Side-chain preferences of a nanobody modelled against a short-chain dehydrogenase

The target, a short-chain dehydrogenase from Bacteroidota or possibly one domain of it, has the sequence: MDAASIEKFLATNTKKAGTINIHFKDRATVTGIFINTRDYDELKAKNFWRVVHTKNLERWKQTKDINLSRLFSGSGFTRLSAAAQ

The starting binder is a nanobody (VHH) with the sequence: EVQLLESGGGLVQPGGSLRLSCAASGFTFSNYAMSWVRQAPGKGPEWVSGIFWNSGITFYARSVEGRFTISRDNSKNTLYLQMNSLRAEDTAVYYCAKERSRYSLELDGGFDHRGQGTLVTVSS

In silico complex, binder last:
């Protein structure tokens, strides 16, 4: 997906306080949240995104440790969908 | 089978430099993101740096940013780590690691595809 399509989905869906399913060309689906860090605009300009997996979500909420996030290229996404939660 | 062979480690004084290399085989090197991970004695693994399929798209741990440079040569199936301004706390075994995807840097404690490591010792 291009960065504009990803940002449009996030603008519509992150206010609903749910996790997002990320579907990929070459690996299993990841469920998590896209986080807004100091480098957000720089990464978005290159179509790169920081995501906290659901397995790390409680630790992320408690610490806001950026090392709990992982880096993804949006060019590898095939589809985004809201997860039930 | 995936094979990764790290080299270039050694003993160096603080402030010194080393260049690590990783020879990759058994997979299409250009199809995957790659990382360097280090493990100091008695400690868990620490992600150091990662590089996507495009050699211009690189990321670093805060502890090494500005001192280390990751690069790759896809024509030679080789990953590099240039380490400058070395400190005692950089002492570790350094591992080359294959990511599971072209599109992600996700090493979350897994060493499913890593080499044997190369020892870097920074000591006066």
């Amino acid at each position: 997906m291009d960065a504009a399509s990803i940002e449009k989905f996030l603008a519509t869906n992150t206010k609903k306080a749910g996790t997002i399913n990320i579907h990929f060309k070459d690996r299993a689906t990841v469920t998590g949240i896209f986080i807004n860090t100091r480098d957000y605009d720089e990464l978005k300009a290159k179509n790169f995104w920081r995501v906290v997996h659901t397995k790390n979500l409680e630790r992320w909420k408690q610490t806001k440790d950026i090392n709990l996030s992982r880096l993804f290229s949006g060019s590898g996404f095939t589809r985004l969908s809201a997860a039930a939660q | 089978e995936v094979q990764l062979l790290e080299s270039g480690g050694g003993l160096v004084q603080p402030g010194g430099s080393l260049r690590l290399s990783c020879a990759a085989s058994g997979f299409t090197f250009s199809n995957y993101a790659m990382s360097w991970v280090r493990q100091a004695p008695g400690k868990g693994p620490e992600w150091v740096s990662g590089i996507f399929w495009n050699s211009g798209i690189t990321f670093y741990a805060r502890s090494v940013e500005g001192r280390f440079t990751i690069s790759r040569d896809n024509s030679k199936n080789t990953l590099y780590l240039q380490m400058n301004s070395l400190r005692a706390e950089d002492t570790a075994v350094y591992y080359c690691a294959k990511e599971r995807s072209r599109y992600s840097l996700e090493l979350d404690g897994g060493f499913d595809h890593r080499g044997q490591g190369t020892l870097v010792t920074v000591s006066s």

The site centres on the target's strand residues Arg70 to Ser73. Target Leu43, Phe48 and Leu71 form a hydrophobic patch that meets the binder's CDR2 loop, while CDR3 pairs with the strand backbone and reaches a charged target loop of Lys25, Asp26 and Arg27. Residues are numbered sequentially along each chain, not by an antibody scheme.

Nothing here is measured in a laboratory: structures and outcomes alike are computed predictions. Each trial makes one or two swaps in the reference, the best binder so far, and is compared with it.

The first trial is p.Ile57Leu in CDR2, where the isoleucine rests against target Phe48. Built from the starting design, this variant is predicted to be the stronger binder, and it becomes the reference. Leu57 meets the same ring, so the contacts do not explain the gain, although moving the branch away from the backbone may ease the fit.

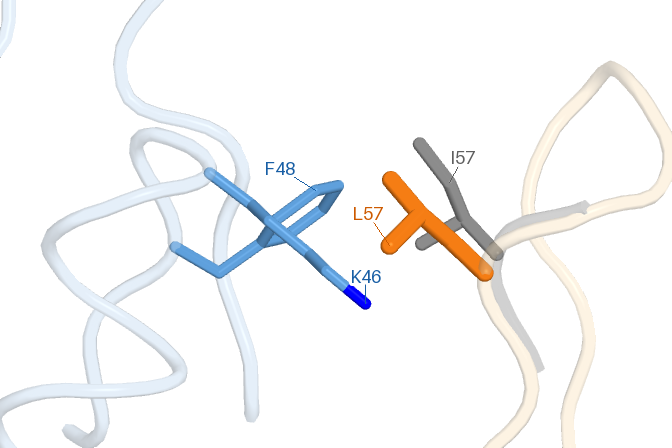
Binder p.Ile57Leu is shown beside target Lys46 and Phe48, with the old side chain gray, the new one orange and the target's residues blue. These views use one predicted model apiece and draw its polar contacts as dashes; the text goes by what most predictions agree on, which may be fewer bonds.

The swap p.Phe59Val replaces a CDR2 ring that lies across target Leu43, Phe48 and Leu71. The model suggests that it leaves affinity far lower than before. Val59 reaches only Leu71, and although binder Leu57 picks up Leu43 and Leu71, CDR3 loses some of its hold on target Asp26 and Leu71. Valine is probably too short to span the patch.

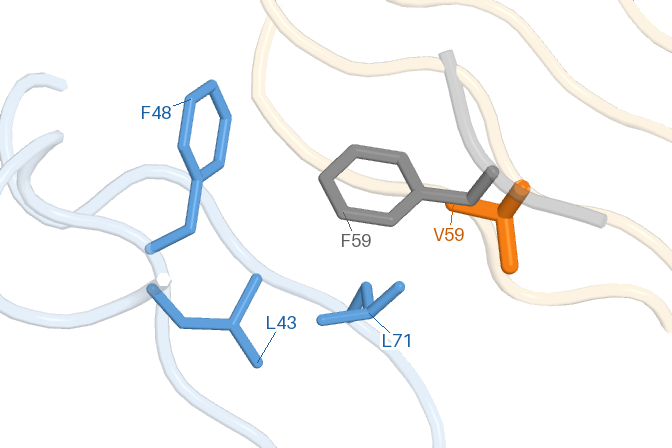
Binder p.Phe59Val is shown with target Leu43, Phe48 and Leu71.

In CDR3, p.Ser101Thr alters a serine that hydrogen bonds to target Asp26 and lies against Arg27. Predicted binding is severely impaired. The variant cannot be placed on the target with confidence. Since threonine keeps the hydroxyl, its added methyl group may crowd the target loop or disturb the shape of CDR3.

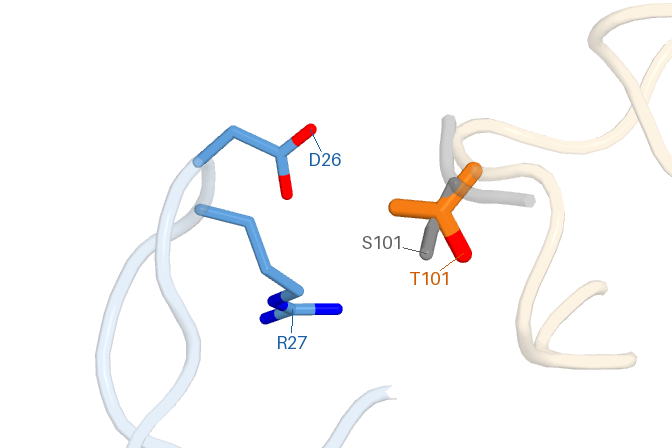
Binder p.Ser101Thr is shown with target Asp26 and Arg27.

The next trial combines p.Leu57Thr and p.Arg102His. The leucine touches target Phe48, and the arginine has a backbone hydrogen bond to target Asp26. With both swaps in place, the nanobody is expected to bind much worse. No reliable complex emerges. A less hydrophobic partner for Phe48 is a possible cause, but neither swap is tested alone.

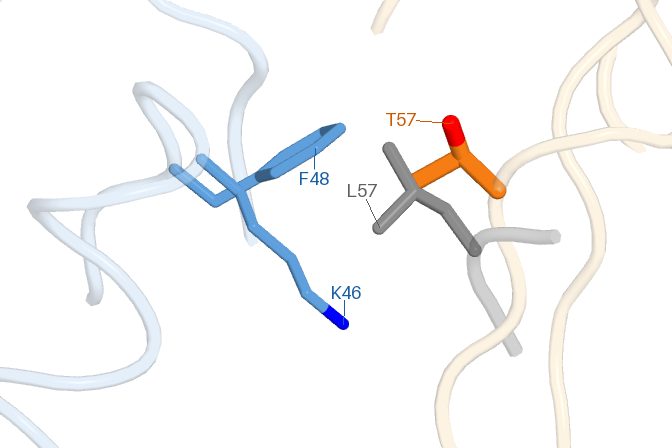
Binder p.Leu57Thr is shown with target Lys46 and Phe48.

The swap p.Arg100Pro removes a CDR3 arginine that sits close to the like charge of target Arg27. By the prediction, it renders the binder far less potent than the reference. Pro100 only grazes target Asp26 and Arg27, and binder Tyr103 loses contact with target Lys25. Any relief from repulsion seems outweighed, perhaps because proline restricts the backbone leading into the contact segment.

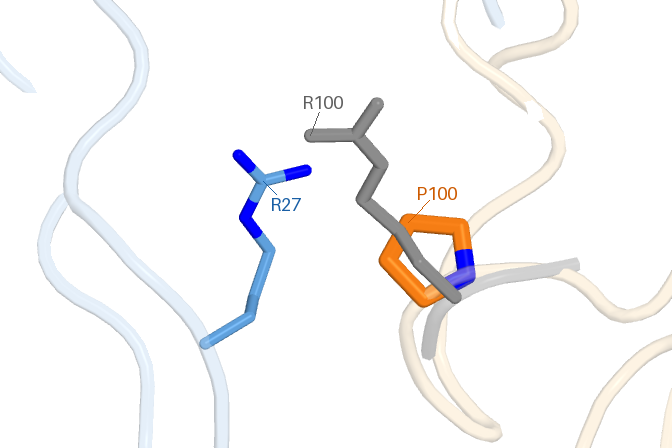
Binder p.Arg100Pro is shown with target Arg27.

With p.Leu105Trp, the change falls on a CDR3 residue that meets target Leu71 through both its side chain and a hydrogen bond between backbones. The variant is modelled as by far the weaker binder. Its position on the target is uncertain, but a bulky indole could plausibly keep the two backbones from pairing.

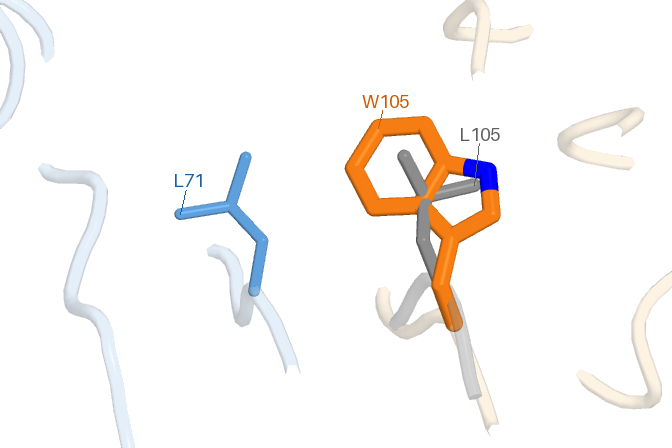
Binder p.Leu105Trp is shown with target Leu71.

The swap p.Leu105Thr gives the same partner of target Leu71 a small, polar side chain. The model suggests that affinity falls far below that of the reference. Again there is no dependable binding geometry. Excess bulk cannot account for both results, so the position probably needs leucine's particular combination of size, shape and hydrophobicity.

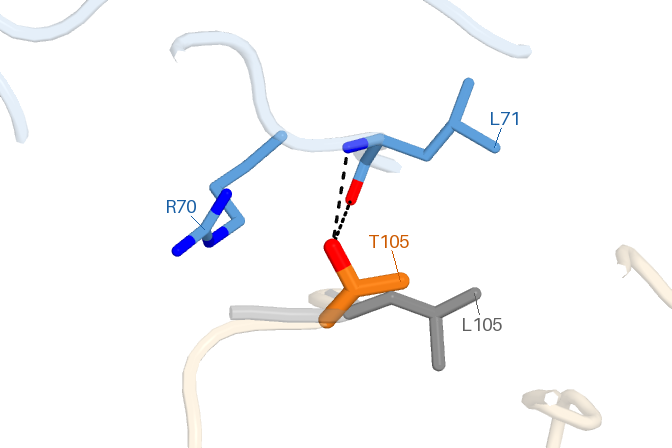
Binder p.Leu105Thr is shown with target Arg70 and Leu71.

Another trial pairs p.Arg100Pro with p.Glu106Asn in CDR3. The arginine lies near target Arg27, while the glutamate forms a salt bridge with that residue and leans on target Arg70 and Phe72. Computed binding is greatly impaired, and no trustworthy arrangement is found. Asparagine cannot keep the salt bridge, but the proline is already damaging alone, so the cost of losing the charge remains unclear.

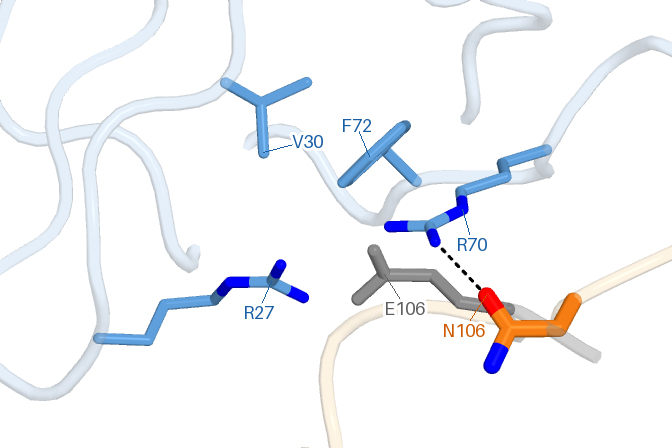
Binder p.Glu106Asn is shown with target Arg27, Val30, Arg70 and Phe72.

The swap p.Phe59Tyr adds a hydroxyl to the ring covering target Leu43, Phe48 and Leu71. With it in place, the nanobody is predicted to bind much worse. The complex is too uncertain for contacts to be read. A polar tip may be hard to accommodate here, since burying a hydroxyl without a hydrogen-bond partner is costly.

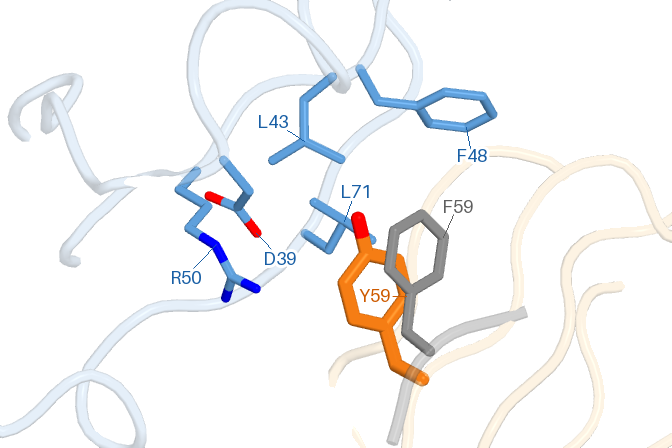
Binder p.Phe59Tyr is shown with target Asp39, Leu43, Phe48, Arg50 and Leu71.

Further along CDR3, p.Leu107Thr replaces a leucine that lies against target Arg70. The swap is predicted to make the binder more potent, and it joins Leu57 in the reference. Thr107 makes only glancing contact with Arg70, so closer packing is not the explanation. A smaller, polar residue may simply suit these charged surroundings better.

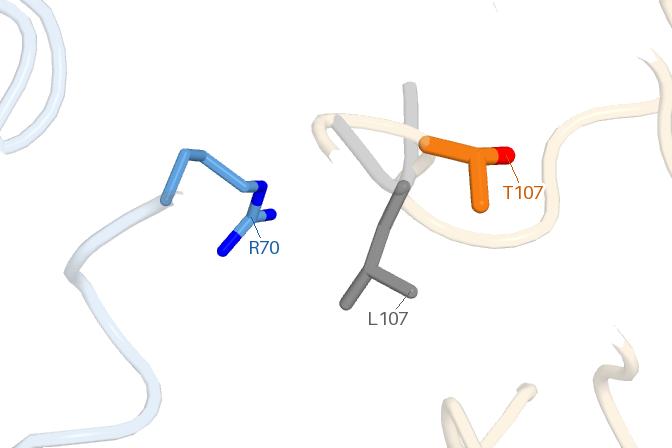
Binder p.Leu107Thr is shown with target Arg70.

On this new reference, p.Leu105Trp again replaces the leucine paired with target Leu71. The resulting variant is computed to be much the weaker binder. It too lacks a credible placement, which suggests that the difficulty with tryptophan persists whether binder position 107 holds leucine or threonine.

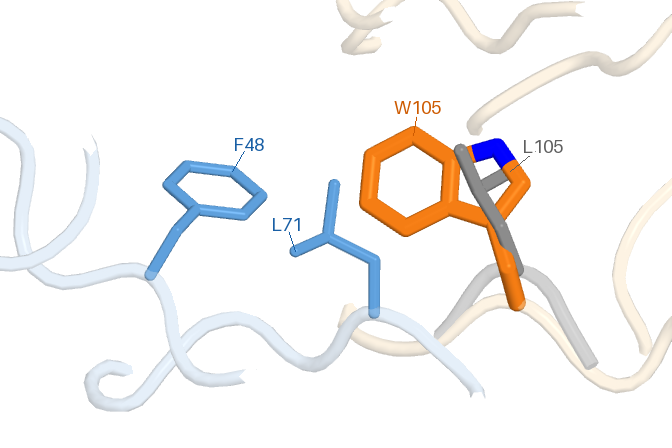
Binder p.Leu105Trp is shown with target Phe48 and Leu71.

Back in CDR2, p.Phe52Leu exchanges a ring that sits against target Phe48 and Leu71. The model puts affinity far lower than before and settles on no convincing complex. Leucine is still hydrophobic, so the reach or flat face of phenylalanine is probably what the patch requires.

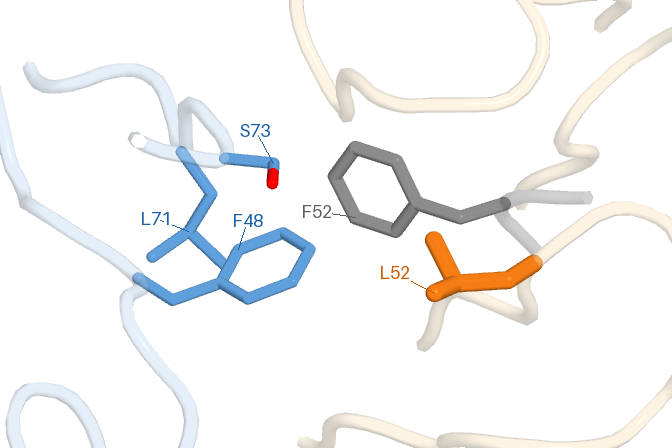
Binder p.Phe52Leu is shown with target Phe48, Leu71 and Ser73.

The following trial joins p.Phe59Tyr, at the ring spanning the hydrophobic patch, to p.Ser104Gly, at a CDR3 serine touching target Phe72. Predicted binding is heavily impaired. Tyr59 keeps target Leu43 and Leu71 but loses Phe48, while Gly104 merely brushes Leu71 and Phe72. Binder Trp53 also leaves target Ser73, and binder Ser101 and Arg102 lose their hydrogen bonds to Asp26. Glycine may loosen the loop, though the earlier result with tyrosine alone suggests that it could suffice for the loss.

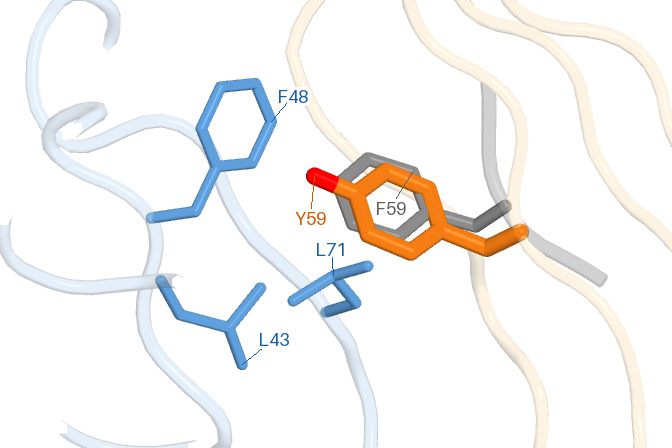
Binder p.Phe59Tyr is shown with target Leu43, Phe48 and Leu71.

Next come p.Phe52Trp and p.Arg102Pro together. The phenylalanine contacts target Phe48 and Leu71, and the arginine has its backbone hydrogen bond to target Asp26. With these swaps, the nanobody is expected to bind far worse. Its placement is unresolved. Tryptophan may overfill the patch, and proline has no amide hydrogen to donate, but their effects cannot be separated.

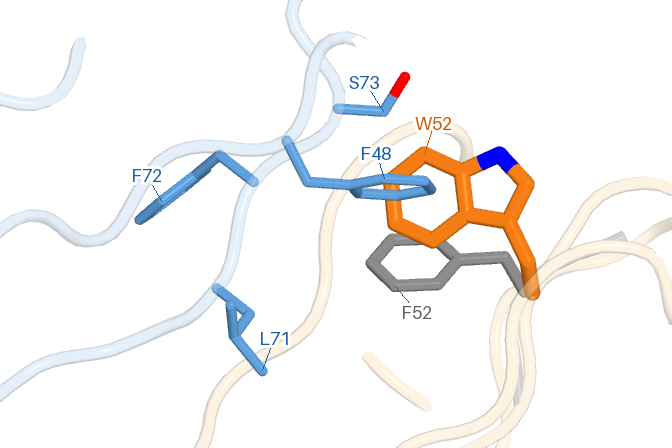
Binder p.Phe52Trp is shown with target Phe48, Leu71, Phe72 and Ser73, the variant being laid onto the reference's pose.

The swap p.Phe59Leu puts an aliphatic side chain in place of the ring on target Leu43, Phe48 and Leu71. In the model, it renders the binder much less potent. Like valine, Leu59 retains only Leu71. New polar contacts form between CDR3 and target Asn56, Ser69 and Arg70, but binder Trp53 parts from target Ser73, and backbone hydrogen bonds to Asp26 and Arg70 are lost. Taken with valine and tyrosine, this points to a need for a broad, wholly nonpolar ring.

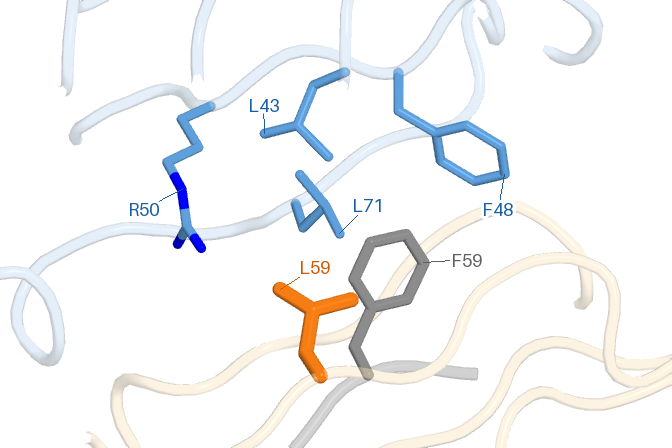
Binder p.Phe59Leu is shown with target Leu43, Phe48, Arg50 and Leu71.

With p.Glu106Leu, the glutamate is changed on its own. In the current reference it forms a salt bridge with target Arg27, has a backbone hydrogen bond to Arg70, and rests on Arg70 and Phe72. The variant is predicted to be a far weaker binder, with no well-defined complex. The likely reason is that leucine offers no countercharge to the target's neighbouring arginines.

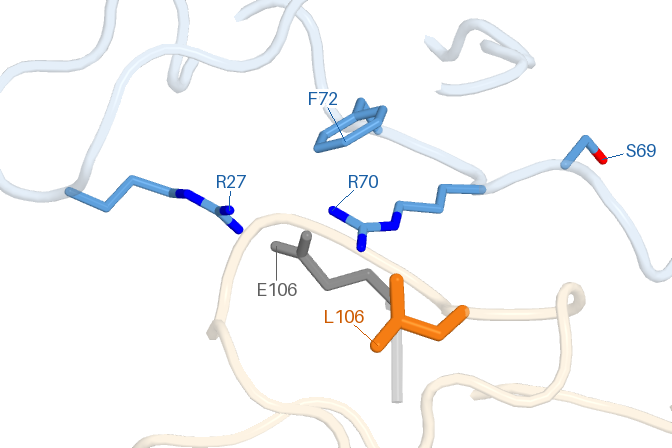
Binder p.Glu106Leu is shown with target Arg27, Ser69, Arg70 and Phe72.

The pair p.Phe52Asn and p.Tyr103Arg replaces an aromatic residue in each contact loop. Phe52 touches target Phe48 and Leu71, while Tyr103 nestles among target Lys25, Asp26, Ser73, Ser75 and Gly76 and pairs its backbone with that of Ser73. The model suggests a steep fall in affinity and gives no reliable pose. Both swaps probably sacrifice packing, and arginine would bring a positive charge near Lys25, but the loss cannot be assigned to either one.

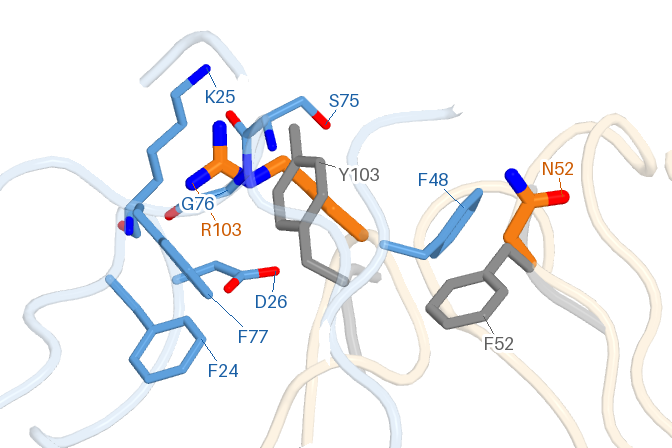
Binder p.Tyr103Arg and p.Phe52Asn, laid onto the reference's pose, are shown with target Phe24, Lys25, Asp26, Phe48, Ser75, Gly76 and Phe77.

A further trial combines p.Thr58Ser with p.Glu106Asp. The CDR2 threonine has no consistent contact with the target, whereas the glutamate bridges to target Arg27 and touches Arg70 and Phe72. Predicted binding is greatly improved, and both swaps are kept. Asp106 forms salt bridges with both Arg27 and Arg70, giving up the Phe72 contact and the backbone bond to Arg70. New hydrogen bonds link binder Ser104 to target Arg27, binder Thr107 to the backbone of target Ser69, and binder Asp108 to target Asn56. The shorter acid may let CDR3 settle closer, although a contribution from Ser58 cannot be excluded.

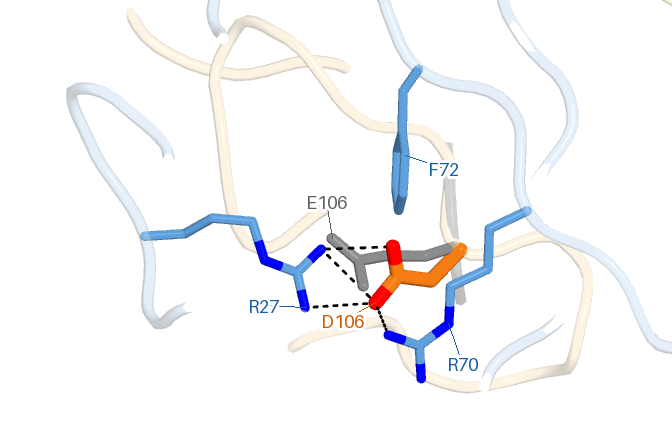
Binder p.Glu106Asp is shown with target Arg27, Arg70 and Phe72.

The best design of the series carries p.Ile57Leu, p.Thr58Ser, p.Glu106Asp and p.Leu107Thr. Its interface is modelled with confidence, and it is predicted to bind far better than the start. Its sequence is: EVQLLESGGGLVQPGGSLRLSCAASGFTFSNYAMSWVRQAPGKGPEWVSGIFWNSGLSFYARSVEGRFTISRDNSKNTLYLQMNSLRAEDTAVYYCAKERSRYSLDTDGGFDHRGQGTLVTVSS

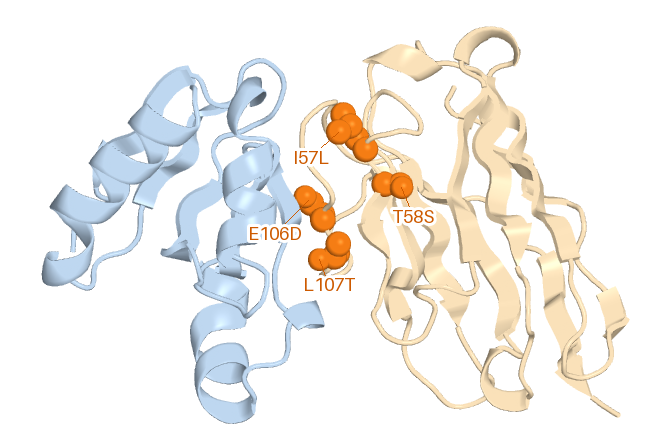
The whole final complex is shown with the target pale blue, the binder pale orange and the side chains that differ from the start as orange spheres.

The predictions favor a binder that covers the target's hydrophobic patch with closely fitted nonpolar side chains. That means phenylalanine at binder positions 52 and 59, leucine at 57 against target Phe48, and leucine at 105 against target Leu71. Along CDR3, they favor serine at 101 beside target Asp26, an acid at 106 near target Arg27 and Arg70, and threonine over leucine at 107. The preferred acid is aspartate, tested only alongside Ser58. The best design also retains binder Trp53 on target Ser73, the backbone pairing of Tyr103 and Leu105 with the target strand, and the salt bridge from Asp108 to target Arg70, though no trial isolates these features.

The predictions disfavor shrinking either phenylalanine, adding a hydroxyl at 59, placing a bulky or small polar residue at 105, removing the charge at 106, and introducing proline at 100. Chemical similarity is a poor guarantee at this site, where even an extra methyl group at binder position 101 carries a large predicted cost.